Scientist: The target is the putative chemotaxis protein CheY from Candidatus Nitrosarchaeum limnium.

Target sequence: MGITAIIIEDDYELCEVEKELLELNEIVVLAIGNNGQEAVELYQKFKPDIVLMDVRMPNYDGIYGIENIRKFDPKSKIIMITAESNDDTIQKINELKASALILKPFDAAKLFKTIDGLFSKTEI

Starting minibinder: QEEEEESAEDFVERLEELFEIAEQFAKYYGAPPEEFEEFYREFQRLKERIRRSDDSRTRRAILREFLRLIKEFLREIIEERRRQ

Backbone model:
Amino acid sequence: MGITAIIIEDDYELCEVEKELLELNEIVVLAIGNNGQEAVELYQKFKPDIVLMDVRMPNYDGIYGIENIRKFDPKSKIIMITAESNDDTIQKINELKASALILKPFDAAKLFKTIDGLFSKTEI
Amino acid sequence: QEEEEESAEDFVERLEELFEIAEQFAKYYGAPPEEFEEFYREFQRLKERIRRSDDSRTRRAILREFLRLIKEFLREIIEERRRQ
Repeated sequence: MGITAIIIEDDYELCEVEKELLELNEIVVLAIGNNGQEAVELYQKFKPDIVLMDVRMPNYDGIYGIENIRKFDPKSKIIMITAESNDDTIQKINELKASALILKPFDAAKLFKTIDGLFSKTEI
Repeated sequence: QEEEEESAEDFVERLEELFEIAEQFAKYYGAPPEEFEEFYREFQRLKERIRRSDDSRTRRAILREFLRLIKEFLREIIEERRRQ
């Protein structure tokens, strides 16, 4: 069984591209959510190896999602994705110790290098 | 209510975002320039079809068509590189 993931993104078309890319690289996408509250619910239900989560979403954003997942799973592996590079958002994500932050439009090499880095200790 | 209404230009912007993402992935996998050129032509045709359309159902169908093209394009590029 390969690495499992959930995708948390409110843009349906982007989700479809992200899912296809992950699956072509043998990552199993267990579920897709559209906001930070769904991120928490889906994380609890599926216990994925990683979460790919957009920072900016209506209602419950990615900051809400990481804050609440980390309350019950401090070791969760959460990759945050954002179109925005403003200092306040980046600082908040760093304070929440996201596993990684990737800017849109993201580089596939950086994404998969990041994923490999999160699991590198288990290679040995 | 107006911010959520989908104009032709809103759909064009979505196509442009999706194209940029697909282009980044194709470059990562080393797609030859000829494959980009053909994909780019399809992208431009779909943008023009959106602009000529008067109705959101047609524009959504065009967006779905582009999603299929992206998935097929990425699949072909990745499979080609795995054979090599």

Colleague: All structures and binding effects here are model predictions, so experiments might show something different.

Scientist: Is the binder's R14L/L67H/K71Y variant predicted to retain less affinity than the starting design?

Colleague: Yes, it is expected to retain less, so the start remains the current lead. Binder R14 forms salt bridges with target D11 and E13, L67 rests against target E13 and E16, and K71 pairs with that same E16. The mutant has no reliable placement, but removing positive charges facing acidic residues is a plausible cost.

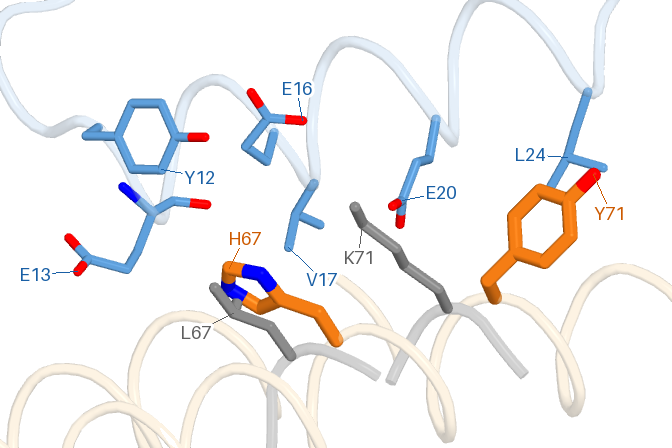
L67H/K71Y near target E13, E16 and E20, with old side chains gray, new ones orange and target residues blue. Throughout, dashed lines are the polar contacts of just the one model drawn; a bond that most other predictions lack is treated as absent in the text.

Scientist: Is R14S/Y28L predicted to improve on the current lead?

Colleague: No, it is a step backward. It removes the arginine that pairs with target D11 and E13, and the ring lying on target A108 and A109. Either might matter, and where the new side chains sit is uncertain.

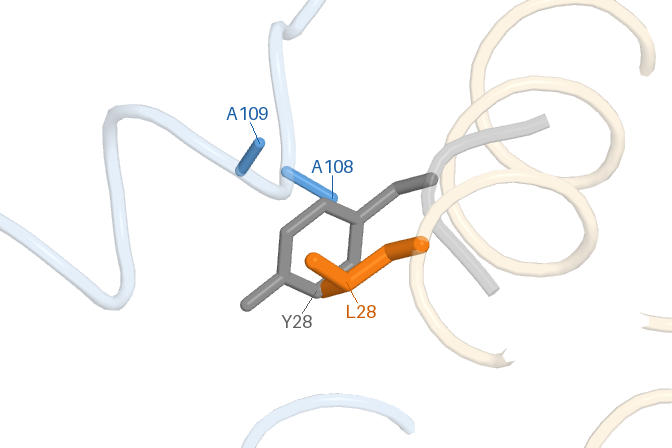
Y28L beside target A108 and A109.

Scientist: What is the expected binding outcome of Q24S/F25Y?

Colleague: Probably much improved binding, and this becomes the current lead. In binder helix 1, Q24 only grazes the target, whereas serine sits against target D107 and hydrogen-bonds to the backbone of A108. Binder Y25 keeps a ring on target L21 and A108, trades F106 for F112, and hydrogen-bonds to N25. Both new bonds may help fix the helix in place, though neither mutation is tested alone.

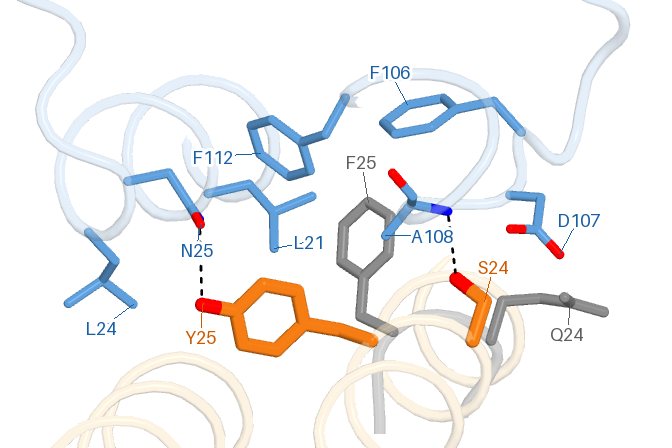
Q24S/F25Y with target L21, N25, D107, A108 and F112.

Scientist: What is the net effect of Y25F/K71F/L74A on that lead?

Colleague: A predicted net loss in binding. Without its hydroxyl, binder F25 cannot hydrogen-bond to target N25. In helix 3, F71 still packs but loses the salt bridge to target E16, and the short A74 gives up leucine's packing on target E20 and L21. Any of these could contribute.

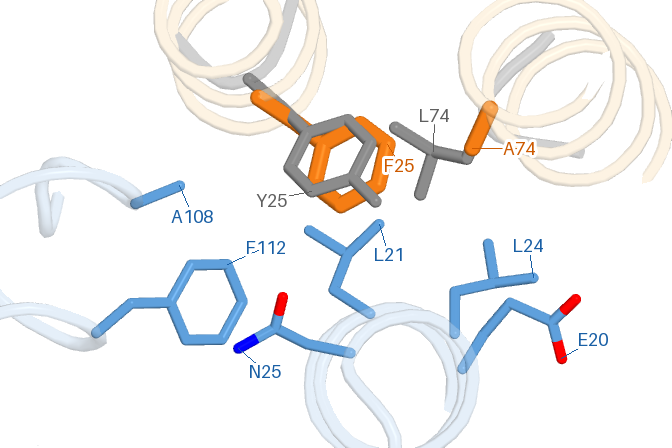
Y25F/L74A among target E20, L21, L24 and N25.

Scientist: What does L63R/R64M/I70V do to the strength of the complex?

Colleague: It greatly weakens it in the prediction. Binder R63 gains a salt bridge to target E13, while M64 loses one and touches only target Y12. The smaller V70 still meets target V17. Moving the charge or trimming the hydrophobic side chain may spoil the fit, but the contacts hardly explain so large a drop.

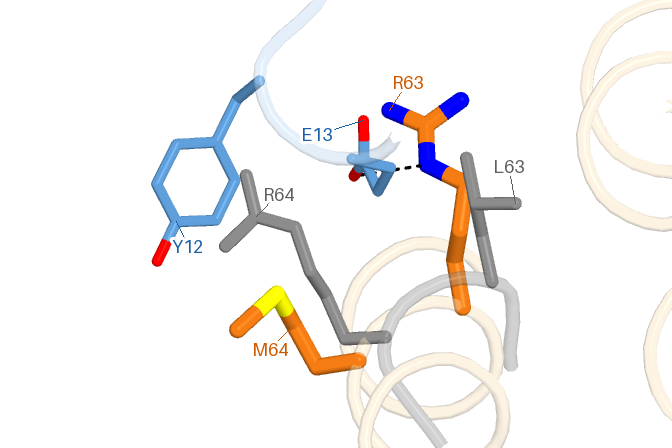
L63R/R64M beside target Y12 and E13.

Scientist: Does Y25F/L67H/R75V retain less predicted affinity than the current lead?

Colleague: Yes, the modelled affinity is far lower. The hydrogen bond to target N25 disappears again, and binder V75 cannot replace arginine's salt bridge to target E20, although binder K71 picks one up. H67 shifts from target E13 toward V17. The lost polar links are plausible causes.

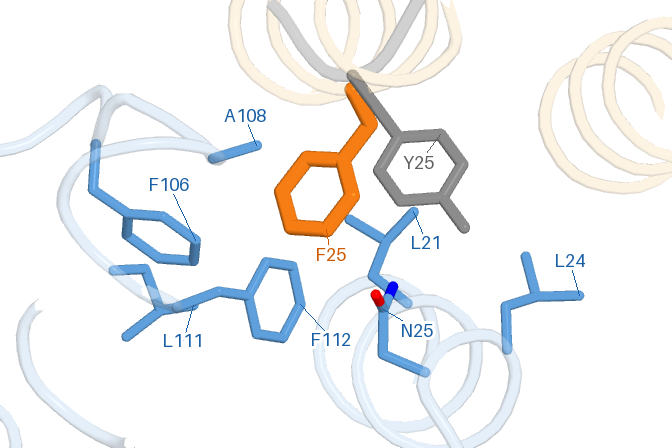
Y25F with target L21, N25, F106, A108 and F112.

Scientist: Is S24K/R64S/L67F predicted to be an improvement?

Colleague: No, a large step backward, with no dependable bound arrangement to inspect. In the current lead, S24 lies close to the backbone of target A108, R64 pairs with target E13, and L67 packs against target E13 and E16. Crowding or a lost salt bridge could be responsible.

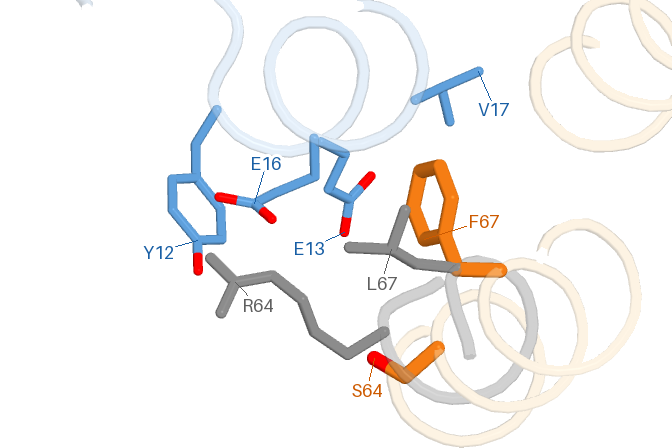
R64S/L67F near target Y12, E13, E16 and V17.

Scientist: What binding outcome is expected for R14K/I70L/I77V?

Colleague: Probably improved binding, so all three are carried forward. Binder R14 pairs with target E13 in the preceding lead, whereas K14 pairs with D11. L70 stays on target V17, and position 77 has no lasting contact either way. Elsewhere, binder R82 gains links to target L24 and E26, while R64 loses its hold on target E13. The gain cannot be assigned to one mutation.

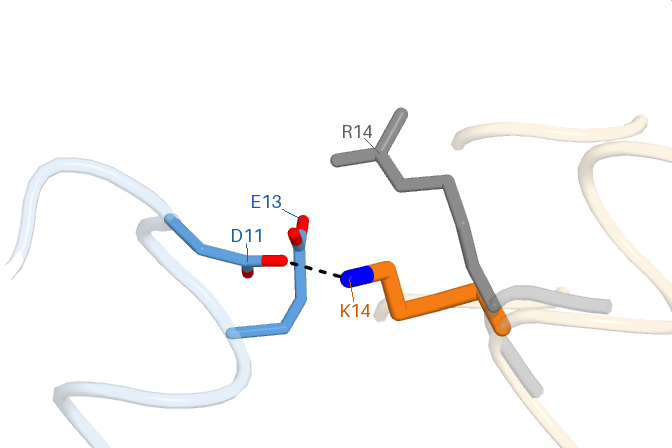
R14K beside target D11 and E13.

Scientist: What is the net effect of adding E2P/L15Q/Y29K?

Colleague: A net gain in predicted binding, making this the current lead. Binder positions 2, in a loop, and 15, in helix 1, have no stable target contact before or after. K29 hydrogen-bonds to target N25 just as tyrosine does. Binder L18 gains packing on target L14, and Y25 on target L24 and N25, so the benefit may be indirect.

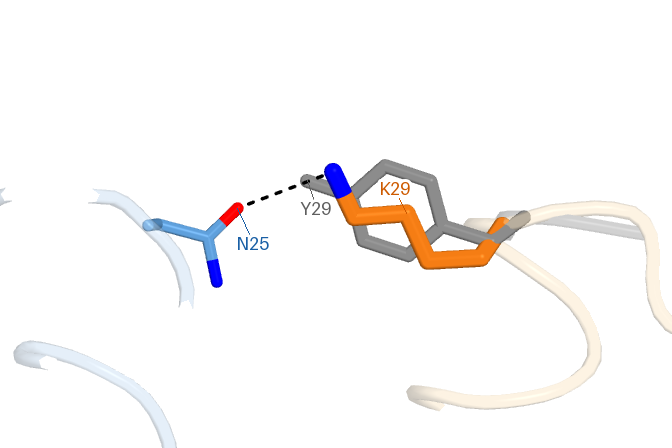
Y29K beside target N25.

Scientist: What does E3R/E17S/I78A do to the strength of the complex?

Colleague: Nothing notable is predicted, so the lead stays. Binder S17 removes a negative charge near target D11 but nearly loses contact with P105. A78 still reaches target L24, and loop position 3 remains unengaged. Binder Y25 also loses its bond to target N25 while packing grows elsewhere, so gains and losses may cancel.

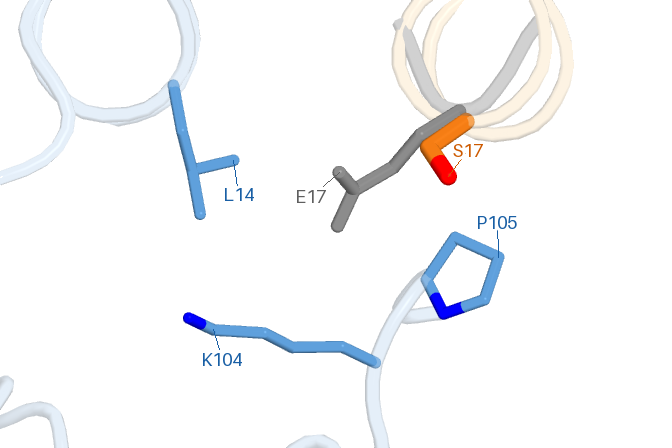
E17S near target L14, K104 and P105.

Scientist: Is Y28F/R60Q/L67F expected to retain less affinity than the current lead?

Colleague: Yes, far less by prediction. Binder F28 keeps the contacts with target A109 and F112, but Q60 reduces a salt bridge with target E13 to a hydrogen bond. The bulkier F67 leaves E13 for target V17, and binder R64 loses its packing on target Y12 and E13. That suggests disruption around E13.

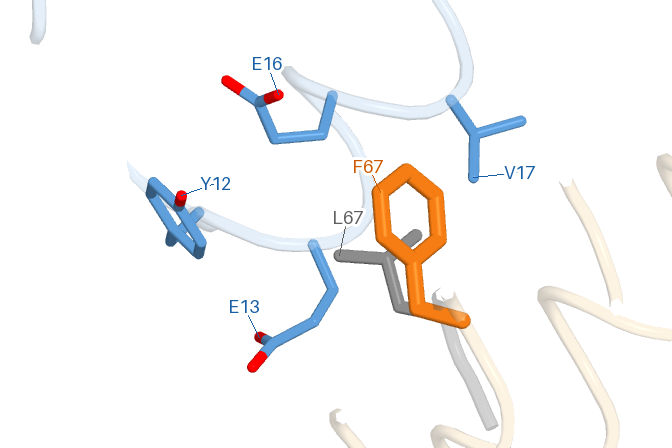
L67F with target Y12, E13, E16 and V17.

Scientist: Is K14A/K71L/I78E predicted to improve on the current lead?

Colleague: No, it is roughly equal and is not kept. The salt bridges to target D11 and E16 vanish, but binder L71 lies against target V17 and E20, and E78 still touches target L24. Binder E17 also no longer sits close to D11. New packing and reduced repulsion may offset the lost pairs.

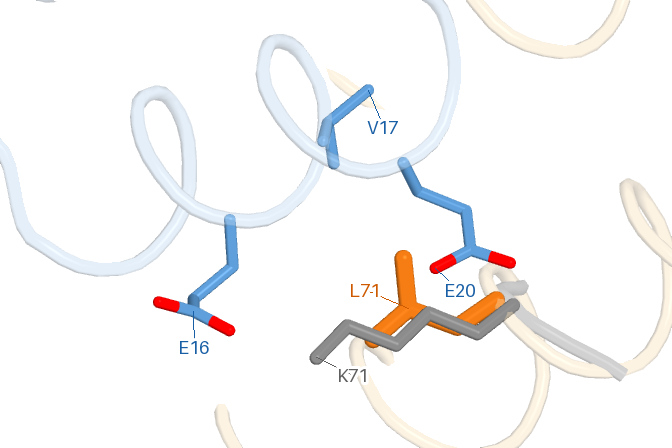
K71L beside target E16, V17 and E20.

Scientist: What is the expected outcome of I62L/R68Q?

Colleague: Probably unchanged binding, and the lead stands. Neither helix 3 position engages the target consistently, before or after mutation, which fits a neutral result.

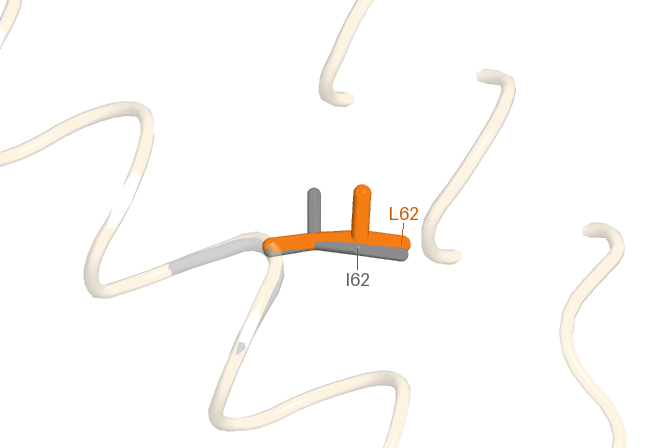
I62L, with no target residue near enough to draw.

Scientist: What is the net effect of K14Q/E17D/L74F?

Colleague: A net loss in computed binding. Binder Q14 only brushes target D11, losing the salt bridge, while D17 stays on target P105. F74 spreads beyond target L21 to V17, E20 and L24, yet binder Y25 loses packing on L24 and N25. The larger ring may crowd that region, so wider contact need not mean a better fit.

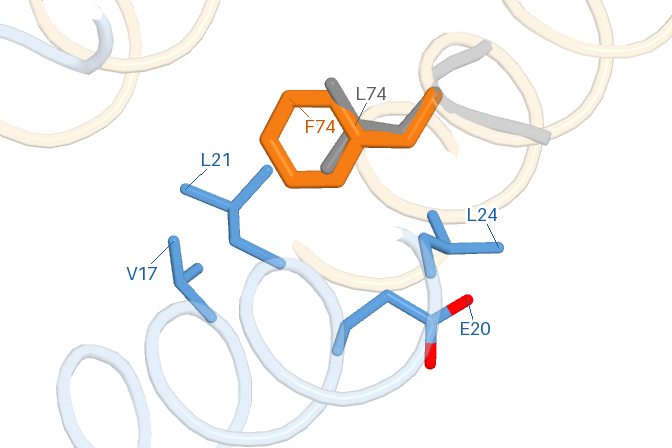
L74F among target V17, E20, L21 and L24.

Scientist: What does R64T/L70F do to the strength of the complex?

Colleague: It is predicted to weaken it. The short, neutral T64 gives up arginine's packing on target Y12 and its salt bridge to E13. Binder F70 still meets target V17, though its bulk may shift neighbouring contacts. The two effects cannot be separated here.

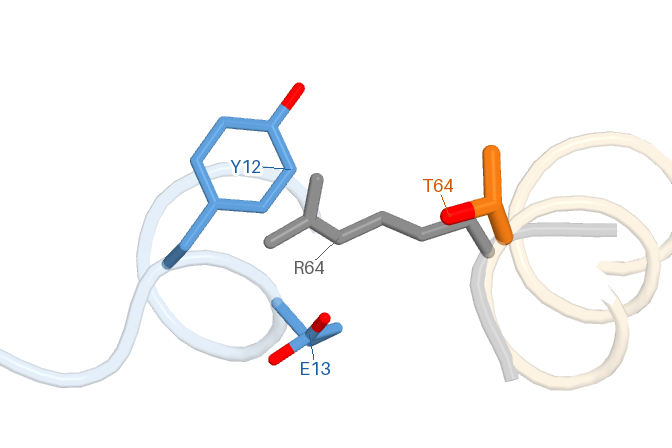
R64T near target Y12 and E13.

Scientist: Does Y25L/Y28L/I78M retain less predicted affinity than the current lead?

Colleague: Yes, it is expected to retain less. Binder L25 keeps target L21 and A108 but loses L24, N25 and F112. L28 also loses target F112, while M78 stays on target L24. Leucine seems to lack the reach of these rings, and it has no hydroxyl to offer.

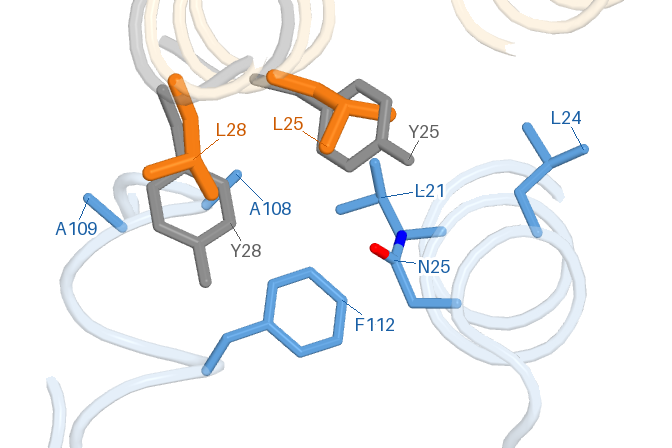
Y25L/Y28L with target L21, N25, A108, A109 and F112.

Scientist: Which design is best overall?

Colleague: The one carrying E2P/R14K/L15Q/Q24S/F25Y/Y29K/I70L/I77V. It is predicted to bind far better than the start, with a confidently modelled interface.

Its sequence: QPEEEESAEDFVEKQEELFEIAESYAKYKGAPPEEFEEFYREFQRLKERIRRSDDSRTRRAILREFLRLLKEFLREVIEERRRQ

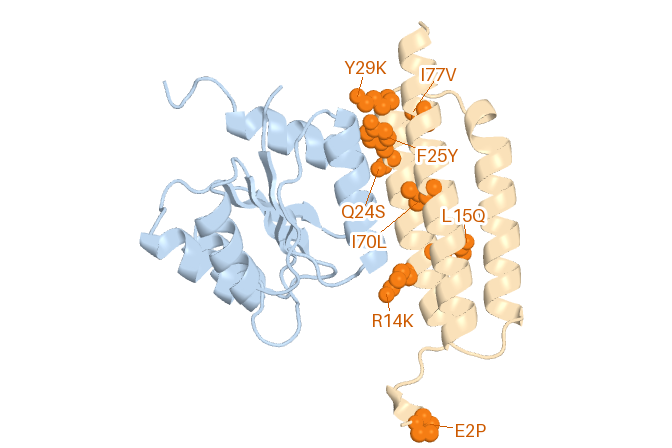
The whole final complex, with the target pale blue, the binder pale orange and side chains that differ from the start as orange spheres.

Scientist: What does this target want from a binder?

Colleague: The predictions favor two helices with different jobs. On binder helix 1, they favor a small hydrogen-bonding residue at 24 for the backbone of target A108, tyrosine at 25 to combine hydrophobic packing with a bond to target N25, and an aromatic ring at 28 over target A109 and F112.

On helix 3, they favor arginines at 60, 64 and 75 facing target E13 and E20, with leucines at 63, 67, 70 and 74 along the target helix from E13 to L21. Binder lysines 14 and 71 suit target D11 and E16, though one design replaces both without a predicted loss, and position 78 appears tolerant.

Designs that put rings at binder positions 67, 70, 71 or 74, remove those arginines, or replace Y25 all fare worse in prediction. Those changes look best avoided, although each comes with other mutations that may share the blame.